Nanobody variants against a Microcystis DUF5615 domain-containing protein

The target, a DUF5615 domain-containing protein from Microcystis: MSEWGIAKMLSFLLDEHISPTVAEQISRKRPEILIFPLITWQEGRYLADSDEIVLKAATEAQLTLVTYDQNTIPPLLCEWGEAQKSHSGVIFIDYQSIPPSNFGLLIRSLLALWDLQGKQDWTNRLVYLKPKI

The starting nanobody: EVQLVESGGRLVRTGGSLRLSCAASGSISSIPLMGWFRQAPGKEREVVAYIQSEYGTAWHADFVKGRFTISRDNAKNTVYLQMNSLKPEDTAVYYCAALTLPLSLDYWGQGTQVTVSS

Computed backbone of the complex, before any changes:
């Protein structure tokens, strides 16, 4: 267990389609949750990079990618699985059930997931985010 | 490599105030989390407070809530712990710490002694 009390807890990297406001509000409400928007993470270093570069960087940083992208990320994960490459987890969001403009629903849903499954091993884990009304 | 140097620990009376400082130097990259720990003789080291660099949001342990306040000056790469209403139970060596990327990598300072007399 980490002496910080944040032992291998779920830590989020929000893809570029998720407003940094979501990360800011989660951080203010729950300072123990590490959450980074891709737009500003490491001074925006990865903002224009391919999904594979982003996924590799997230994995090296032990961050779980949160994404609405169900088109390009899943084929990449299949390639990684065939190549026996590990990742630090991916959380998929369905656009219709949790619209990116509904910050409150997205925040509540991410917090509910963190509270329920944040202590689990997120290596190679794939989860579809459930809306928390 | 990150180096952390604490300062400000000293003897104070019960009910007094003290401000600790921790300066970060070395191969400084974005450090997502900095904080304060303390260890009294014969006890396990325990987290006191930490602060995220991105939004400046702070967490404080329940046993110091309302009395201690962590803050950060990003321009100086320095983290502070304002300690008010000090009690003899706060007597400990206080350590500054930084959690870098990947999130499993920690750096620690040498510690600064805080002693609260009755």
């Amino acid at each position: 267990m980490s002496e910080w009390g944040i032992a291998k807890m779920l830590s989020f990297l929000l893809d570029e389609h998720i407003s940094p406001t979501v990360a800011e509000q989660i951080s203010r409400k729950r300072p123990e949750i590490l959450i980074f928007p891709l737009i500003t993470w490491q001074e925006g270093r990865y903002l224009a990079d391919s999904d594979e570069i982003v996924l590799k960087a997230a994995t090296e940083a032990q961050l779980t990618l949160v994404t609405y992208d169900q088109n390009t990320i899943p084929p990449l994960l299949c390639e990684w699985g065939e190549a026996q490459k590990s990742h630090s987890g991916v959380i998929f969001i369905d656009y219709q059930s949790i619209p990116p403009s509904n910050f409150g629903l997205l925040i509540r849903s991410l917090l509910a997931l963190w509270d329920l499954q944040g202590k689990q091993d997120w290596t190679n884990r794939l989860v579809y985010l459930k809306p928390k009304i | 490599e990150v180096q952390l140097v604490e300062s400000g620990g000293r003897l104070v009376r019960t009910g007094g105030s003290l401000r600790l400082s921790c300066a970060a130097s070395g191969s400084i990259s974005s450090i997502p989390l900095m904080g304060w720990f303390r260890q009294a003789p014969g006890k396990e080291r325990e987290v006191v407070a930490y602060i995220q660099s991105e939004y400046g949001t702070a967490w404080h342990a329940d046993f110091v809530k309302g009395r201690f306040t962590i803050s950060r000056d990003n321009a100086k790469n320095t983290v502070y712990l304002q300690m008010n209403s000090l009690k003899p139970e706060d007597t400990a060596v206080y350590y500054c710490a930084a959690l870098t990327l990947p999130l499993s990598l920690d750096y620690w300072g040498q510690g600064t002694q805080v002693t609260v007399s009755s």

The site runs from the target's N-terminal Glu3 and Trp4 across a strand, Leu34 to Pro37, and takes in a helix bearing Ala23, Glu24 and Ser27. Nanobody framework and CDR side chains surround Trp4, CDR2 covers the strand and helix, and CDR3 reaches target Trp41, Ala61 and Gln62.

All structures and binding outcomes here are computed predictions, not assay measurements. Numbering is sequential along each chain. Every substitution is in the nanobody, and each design is made from and compared with the current lead, initially the starting sequence.

Tyr55 to Pro, in CDR2, is predicted to impair binding. The tyrosine lies against target Ala23, Glu24 and Ser27, whereas the proline design cannot be placed reliably. Losing the ring and constraining the loop could both contribute.

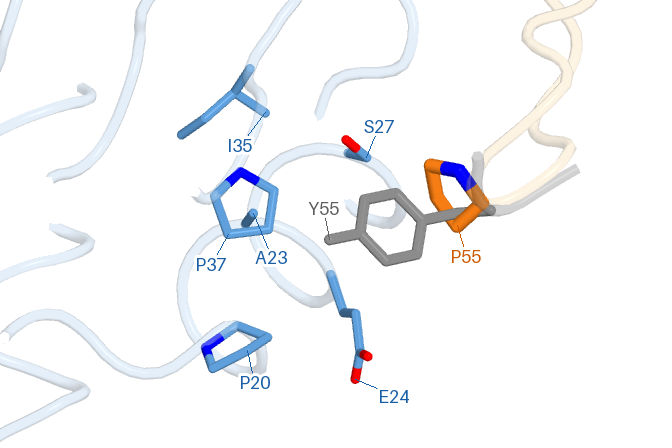
Tyr55 to Pro near target Ala23, Glu24 and Ser27, with the old side chain gray, the new one orange and target residues blue. Throughout, dashed lines are the polar contacts of just the one model drawn; the discussion ignores those that don't recur across predictions.

Ala97 to Asp, at the base of CDR3, gives a predicted loss. Alanine touches target Trp4, and with aspartate no dependable complex emerges, probably because a charge is costly to bury beside the indole.

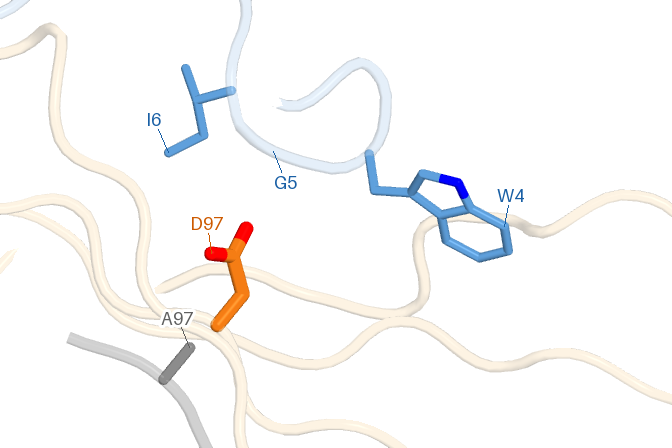
Ala97 to Asp near target Trp4 and Ile6.

Tyr55 to Phe brings a large predicted gain and becomes the current lead. The ring keeps its helix contacts and adds target Pro37, suggesting that it fits this patch better without the hydroxyl. Elsewhere, the backbone of nanobody Leu103 gains a hydrogen bond to target Gln62, while Tyr50 loses touch with target Ile6.

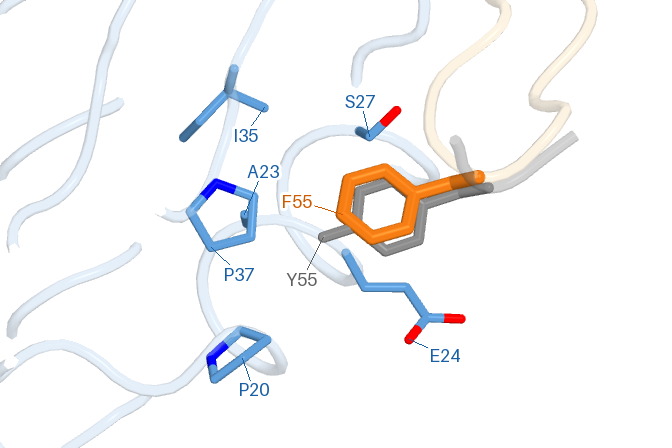
Tyr55 to Phe near target Ala23, Ser27 and Pro37.

Glu54 to Thr, in CDR2, leaves predicted binding essentially unchanged and is not kept. Glutamate rests on target Phe36, while the shorter threonine only grazes Phe36 and Pro37, so the glutamate seems to contribute little.

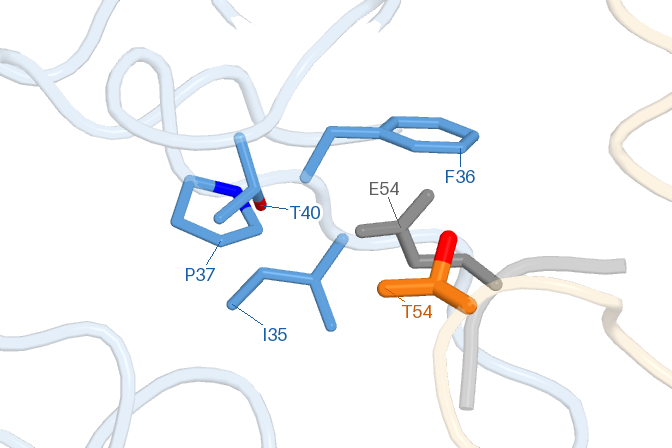
Glu54 to Thr near target Phe36 and Pro37.

With Tyr50 to Phe, Glu54 to Asp and Ala98 to Asn, the modelled interface deteriorates sharply. In the lead, Tyr50 meets target Trp4 and Glu32, Glu54 meets target Phe36, and Ala98 hardly reaches Trp4. The variant has no trustworthy placement, and the blame cannot be apportioned.

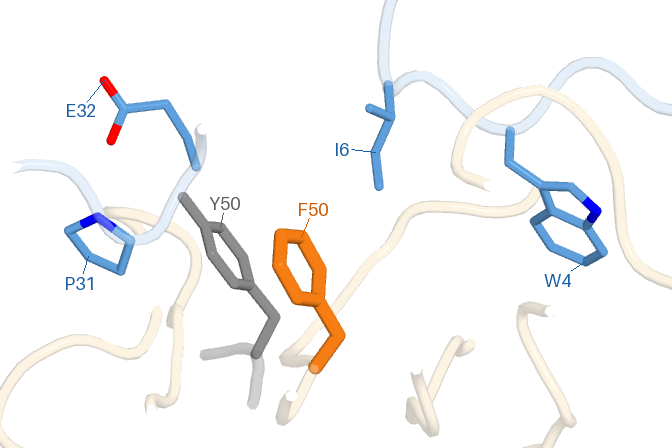
Tyr50 to Phe near target Trp4 and Glu32.

Phe55 to Gly causes a large predicted loss. The ring spanning the target helix and Pro37 is gone, and the binding geometry becomes uncertain. As with proline, the likely lesson is that this surface needs an aromatic cover.

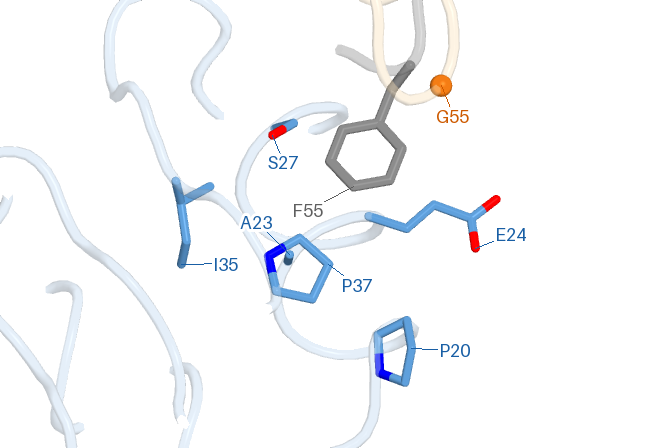
Phe55 to Gly near target Ala23, Ser27 and Pro37.

Tyr50 to Leu is predicted to impair binding severely. This CDR2 tyrosine lies against target Trp4 and Glu32, and the leucine design finds no convincing fit. A shorter, branched side chain apparently cannot stand in for the flat phenol.

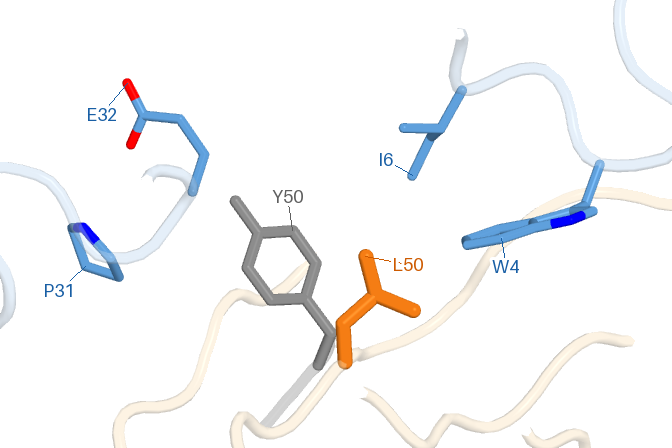
Tyr50 to Leu near target Trp4 and Glu32.

Combining Met34 to Ile, Leu99 to Ile and Asp106 to Ser makes little predicted difference, and the lead stands. Isoleucine at 99 preserves the hydrophobic contact with target Trp4, while the other two positions only brush that ring before and after.

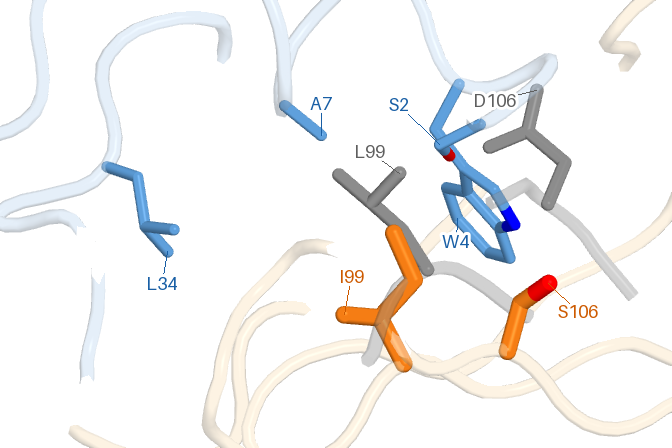
Leu99 to Ile and Asp106 to Ser near target Ser2 and Trp4.

Thr57 to Asn, Leu99 to Tyr and Leu103 to Gln together produce a large predicted loss. Asn57 hydrogen-bonds to the backbone of target Ser27 but gives up Arg28, and Tyr99 keeps target Trp4 and adds Leu34. Gln103 makes no lasting contact where leucine engaged target Lys8 and Gln62. The lost packing may outweigh the additions, though no substitution is isolated.

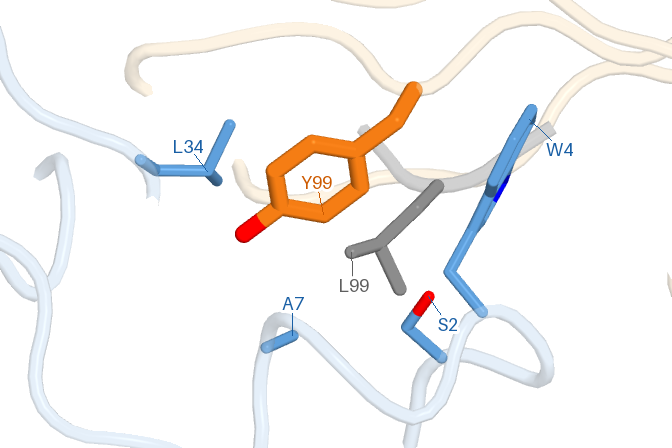
Leu99 to Tyr near target Trp4 and Leu34.

The modelled interface deteriorates with Ala58 to Phe, in CDR2. Either residue scarcely reaches target Pro31, so the contacts do not explain the result.

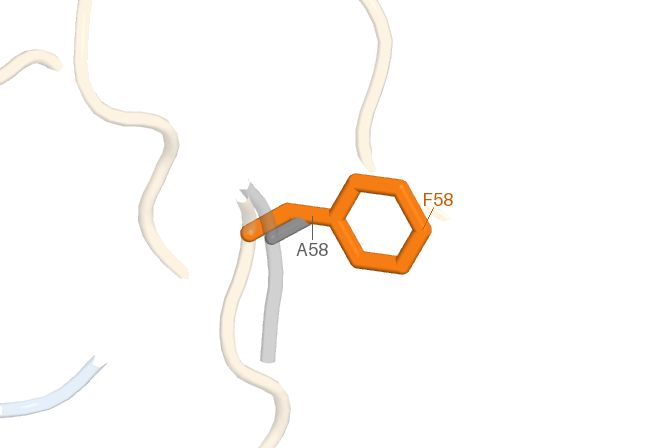
Ala58 to Phe, with no target residue close enough to draw.

Phe55 to Tyr with Leu101 to Phe is predicted to improve binding, and both pass into the current lead. Tyr55 loses target Pro37. In CDR3, Leu101 touched target Ala61 and Gln62, whereas Phe101 settles among target Phe36, Trp41, Ala61 and Leu63. That hydrophobic cluster suits a phenyl ring and probably supplies the gain, since tyrosine was previously the poorer choice at 55.

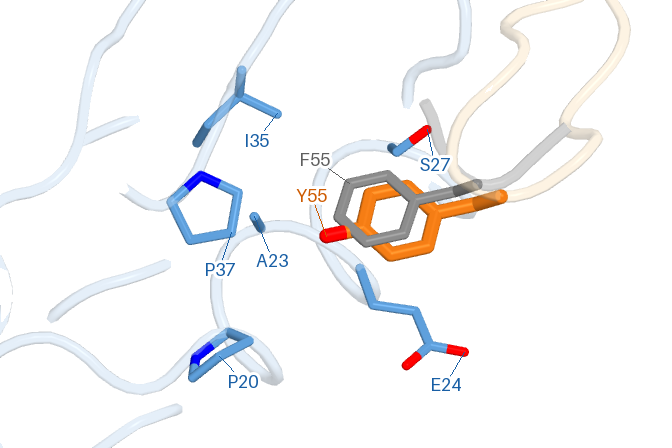
Phe55 to Tyr near target Ala23, Ser27 and Pro37.

Tyr55 to Phe, now alongside Phe101, yields a predicted gain and takes the lead. The ring recovers target Pro37, and neighbouring Glu54 gains packing against target Phe36 and Pro37. The preference for phenylalanine thus holds in both backgrounds.

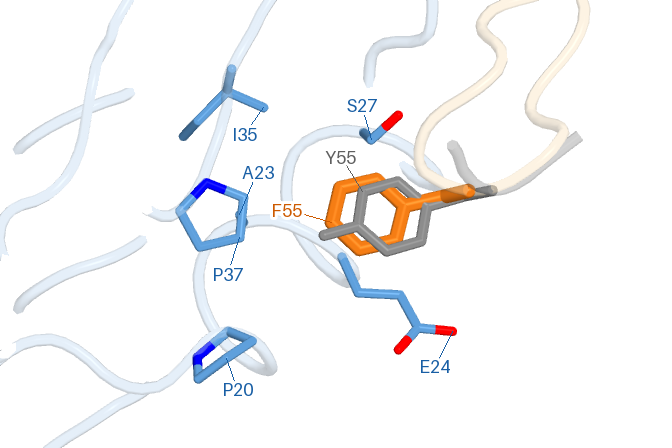
Tyr55 to Phe near target Glu24, Ser27 and Pro37.

With Pro32 to Val, Glu54 to Tyr and Thr57 to Ser, the modelled interface improves, and all three are carried forward. Position 32, in CDR1, shifts from target Phe36 to Leu34. Tyr54 retains glutamate's contacts with target Phe36, Pro37 and Thr40, adding packing on Thr40 and a hydrogen bond to its backbone. Ser57 keeps the bond to target Ser27, adds one to its backbone, and trades target Arg28 for Pro31. The extra hydrogen bonding plausibly helps, but the credit belongs to the group.

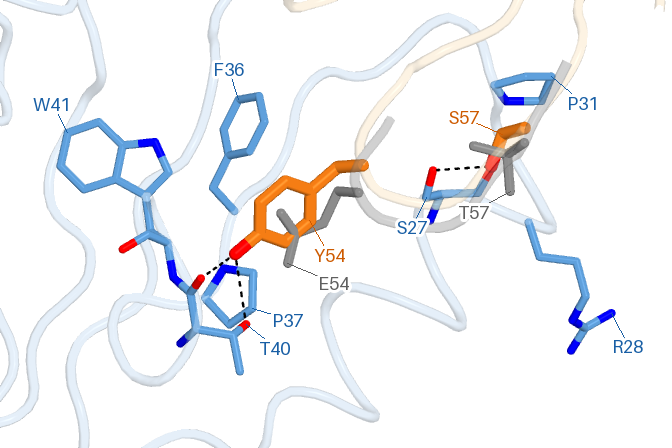
Glu54 to Tyr and Thr57 to Ser near target Ser27, Phe36 and Thr40.

Leu33 to Tyr with Ala98 to Ile is predicted to impair binding greatly. Tyr33, in CDR1, keeps leucine's contacts with target Trp4 and Ile6, adds Leu34, and bonds to the target backbone at Pro31 and Glu32. However, nanobody Tyr50 and Gln52 lose their own bonds to Pro31, so the new ring may be displacing them. Ile98, like alanine, only skims target Trp4, although its bulk could disturb the base of CDR3.

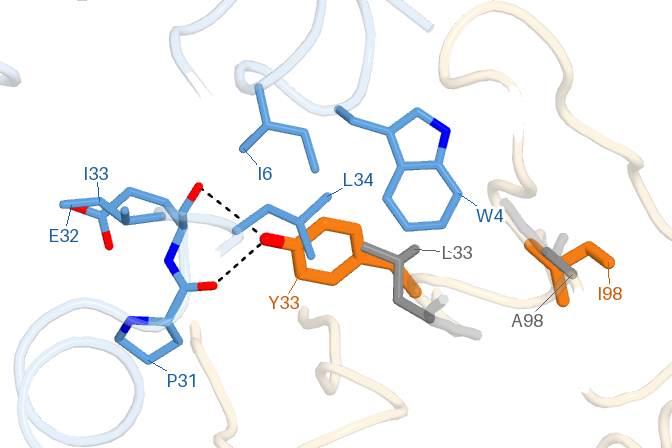
Leu33 to Tyr and Ala98 to Ile near target Trp4 and Pro31.

Pairing Leu33 to Arg with Tyr50 to Leu gives a heavy predicted loss. Both positions keep target Trp4 but lose Ile6. Arg33 bonds to the target backbone at Ala7, Pro31 and Glu32, while Leu50 lacks tyrosine's bond to Pro31. Leu50 was already damaging alone, so the arginine's share is unclear.

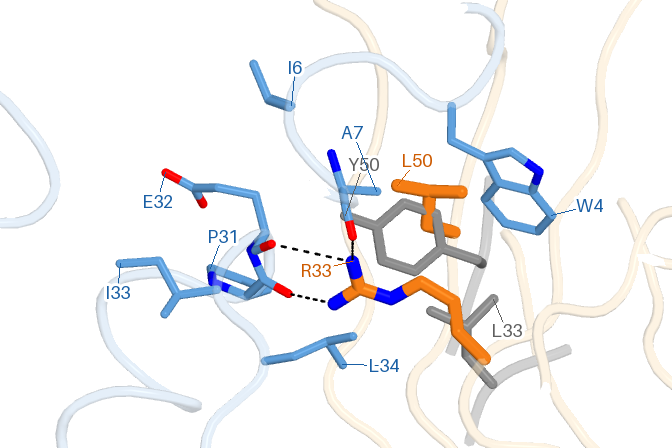
Leu33 to Arg and Tyr50 to Leu near target Trp4, Ala7 and Pro31.

After Ala98 to Asp, the modelled interface deteriorates badly. Alanine has only a glancing contact with target Trp4, yet aspartate leaves no credible complex. Every design that enlarges this residue fares poorly, which suggests a space constraint within the nanobody.

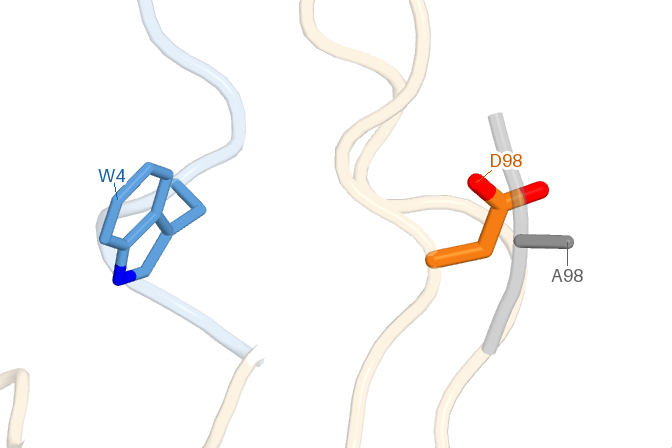
Ala98 to Asp near target Trp4.

Leu99 to Thr and Ser104 to Tyr, both in CDR3, bring a large predicted loss. Thr99 stays on target Trp4 but exchanges Ala7 for Met1. Tyr104 replaces serine's hydrogen bond to target Gln62 with one to the Ala61 backbone, and leans on Met1, Ala61 and Gln62. Nanobody Val47 and Tyr50 lose contacts too, so the packing around Trp4 may be disturbed.

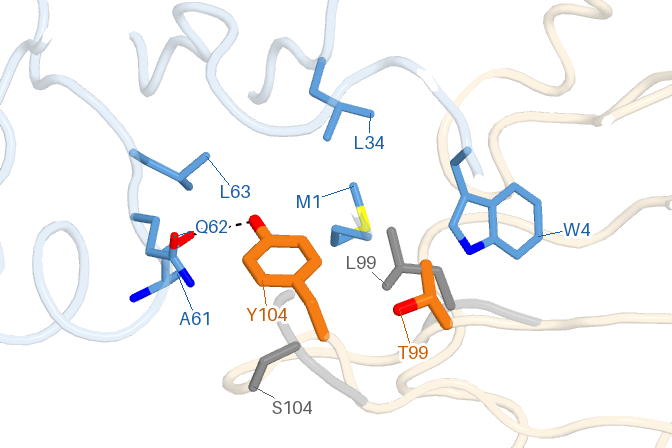
Leu99 to Thr and Ser104 to Tyr near target Trp4 and Gln62, with the old binder laid onto the new pose.

Asp106 to Pro is predicted to impair binding. This CDR3 aspartate hydrogen-bonds to target Ser2 and the Glu3 backbone, whereas proline merely grazes Ser2 and Trp4. The salt bridge from framework Arg45 to target Glu3 also disappears. Serine was tolerated in an earlier combination, so the cost may reflect proline's rigidity or bonds that the earlier lead lacked.

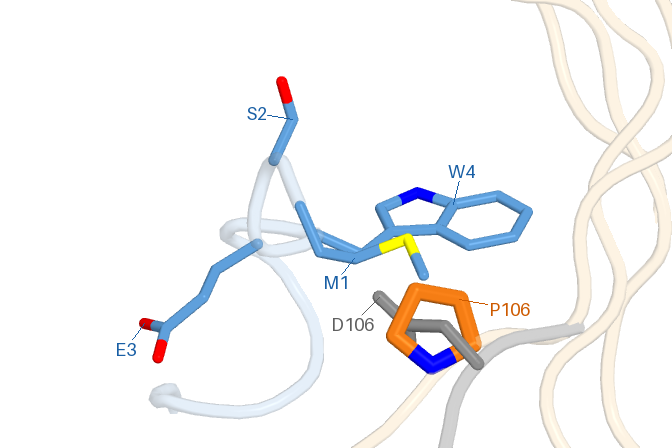
Asp106 to Pro near target Ser2, Glu3 and Trp4.

The best design overall carries Pro32 to Val, Glu54 to Tyr, Tyr55 to Phe, Thr57 to Ser and Leu101 to Phe, a large predicted gain over the start.

Its sequence: EVQLVESGGRLVRTGGSLRLSCAASGSISSIVLMGWFRQAPGKEREVVAYIQSYFGSAWHADFVKGRFTISRDNAKNTVYLQMNSLKPEDTAVYYCAALTFPLSLDYWGQGTQVTVSS

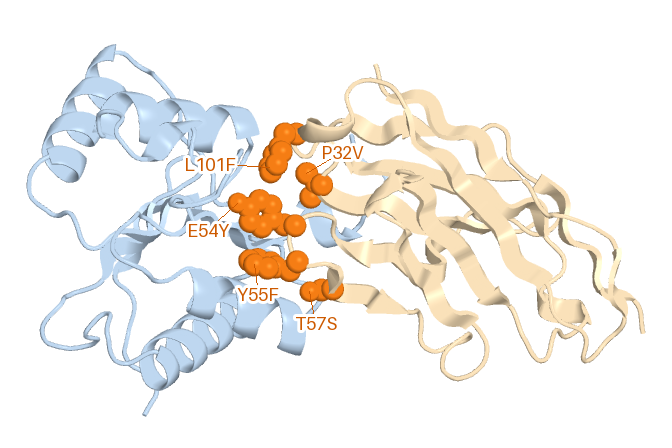
The whole complex, with the target pale blue, the nanobody pale orange and side chains that differ from the start as orange spheres.

The predictions favor a close, largely hydrophobic enclosure for target Trp4, built from nanobody Leu33, Phe37, Val47, Tyr50, Ala97 and an aliphatic residue at 99, with Arg45 and Asp106 holding the adjacent target Glu3 and Ser2. They favor phenylalanine at 55, between the target helix and Pro37, and at 101, against target Phe36 and Trp41. Val32, Tyr54 and Ser57 are favored as a set, combining packing along the target strand with hydrogen bonds to Thr40 and Ser27. They argue against charge at 97, anything larger than alanine at 98, loss of the rings at 50 and 55, phenylalanine at 58 and proline at 106. Bigger side chains that add contacts while established ones are lost tend to leave predicted binding worse.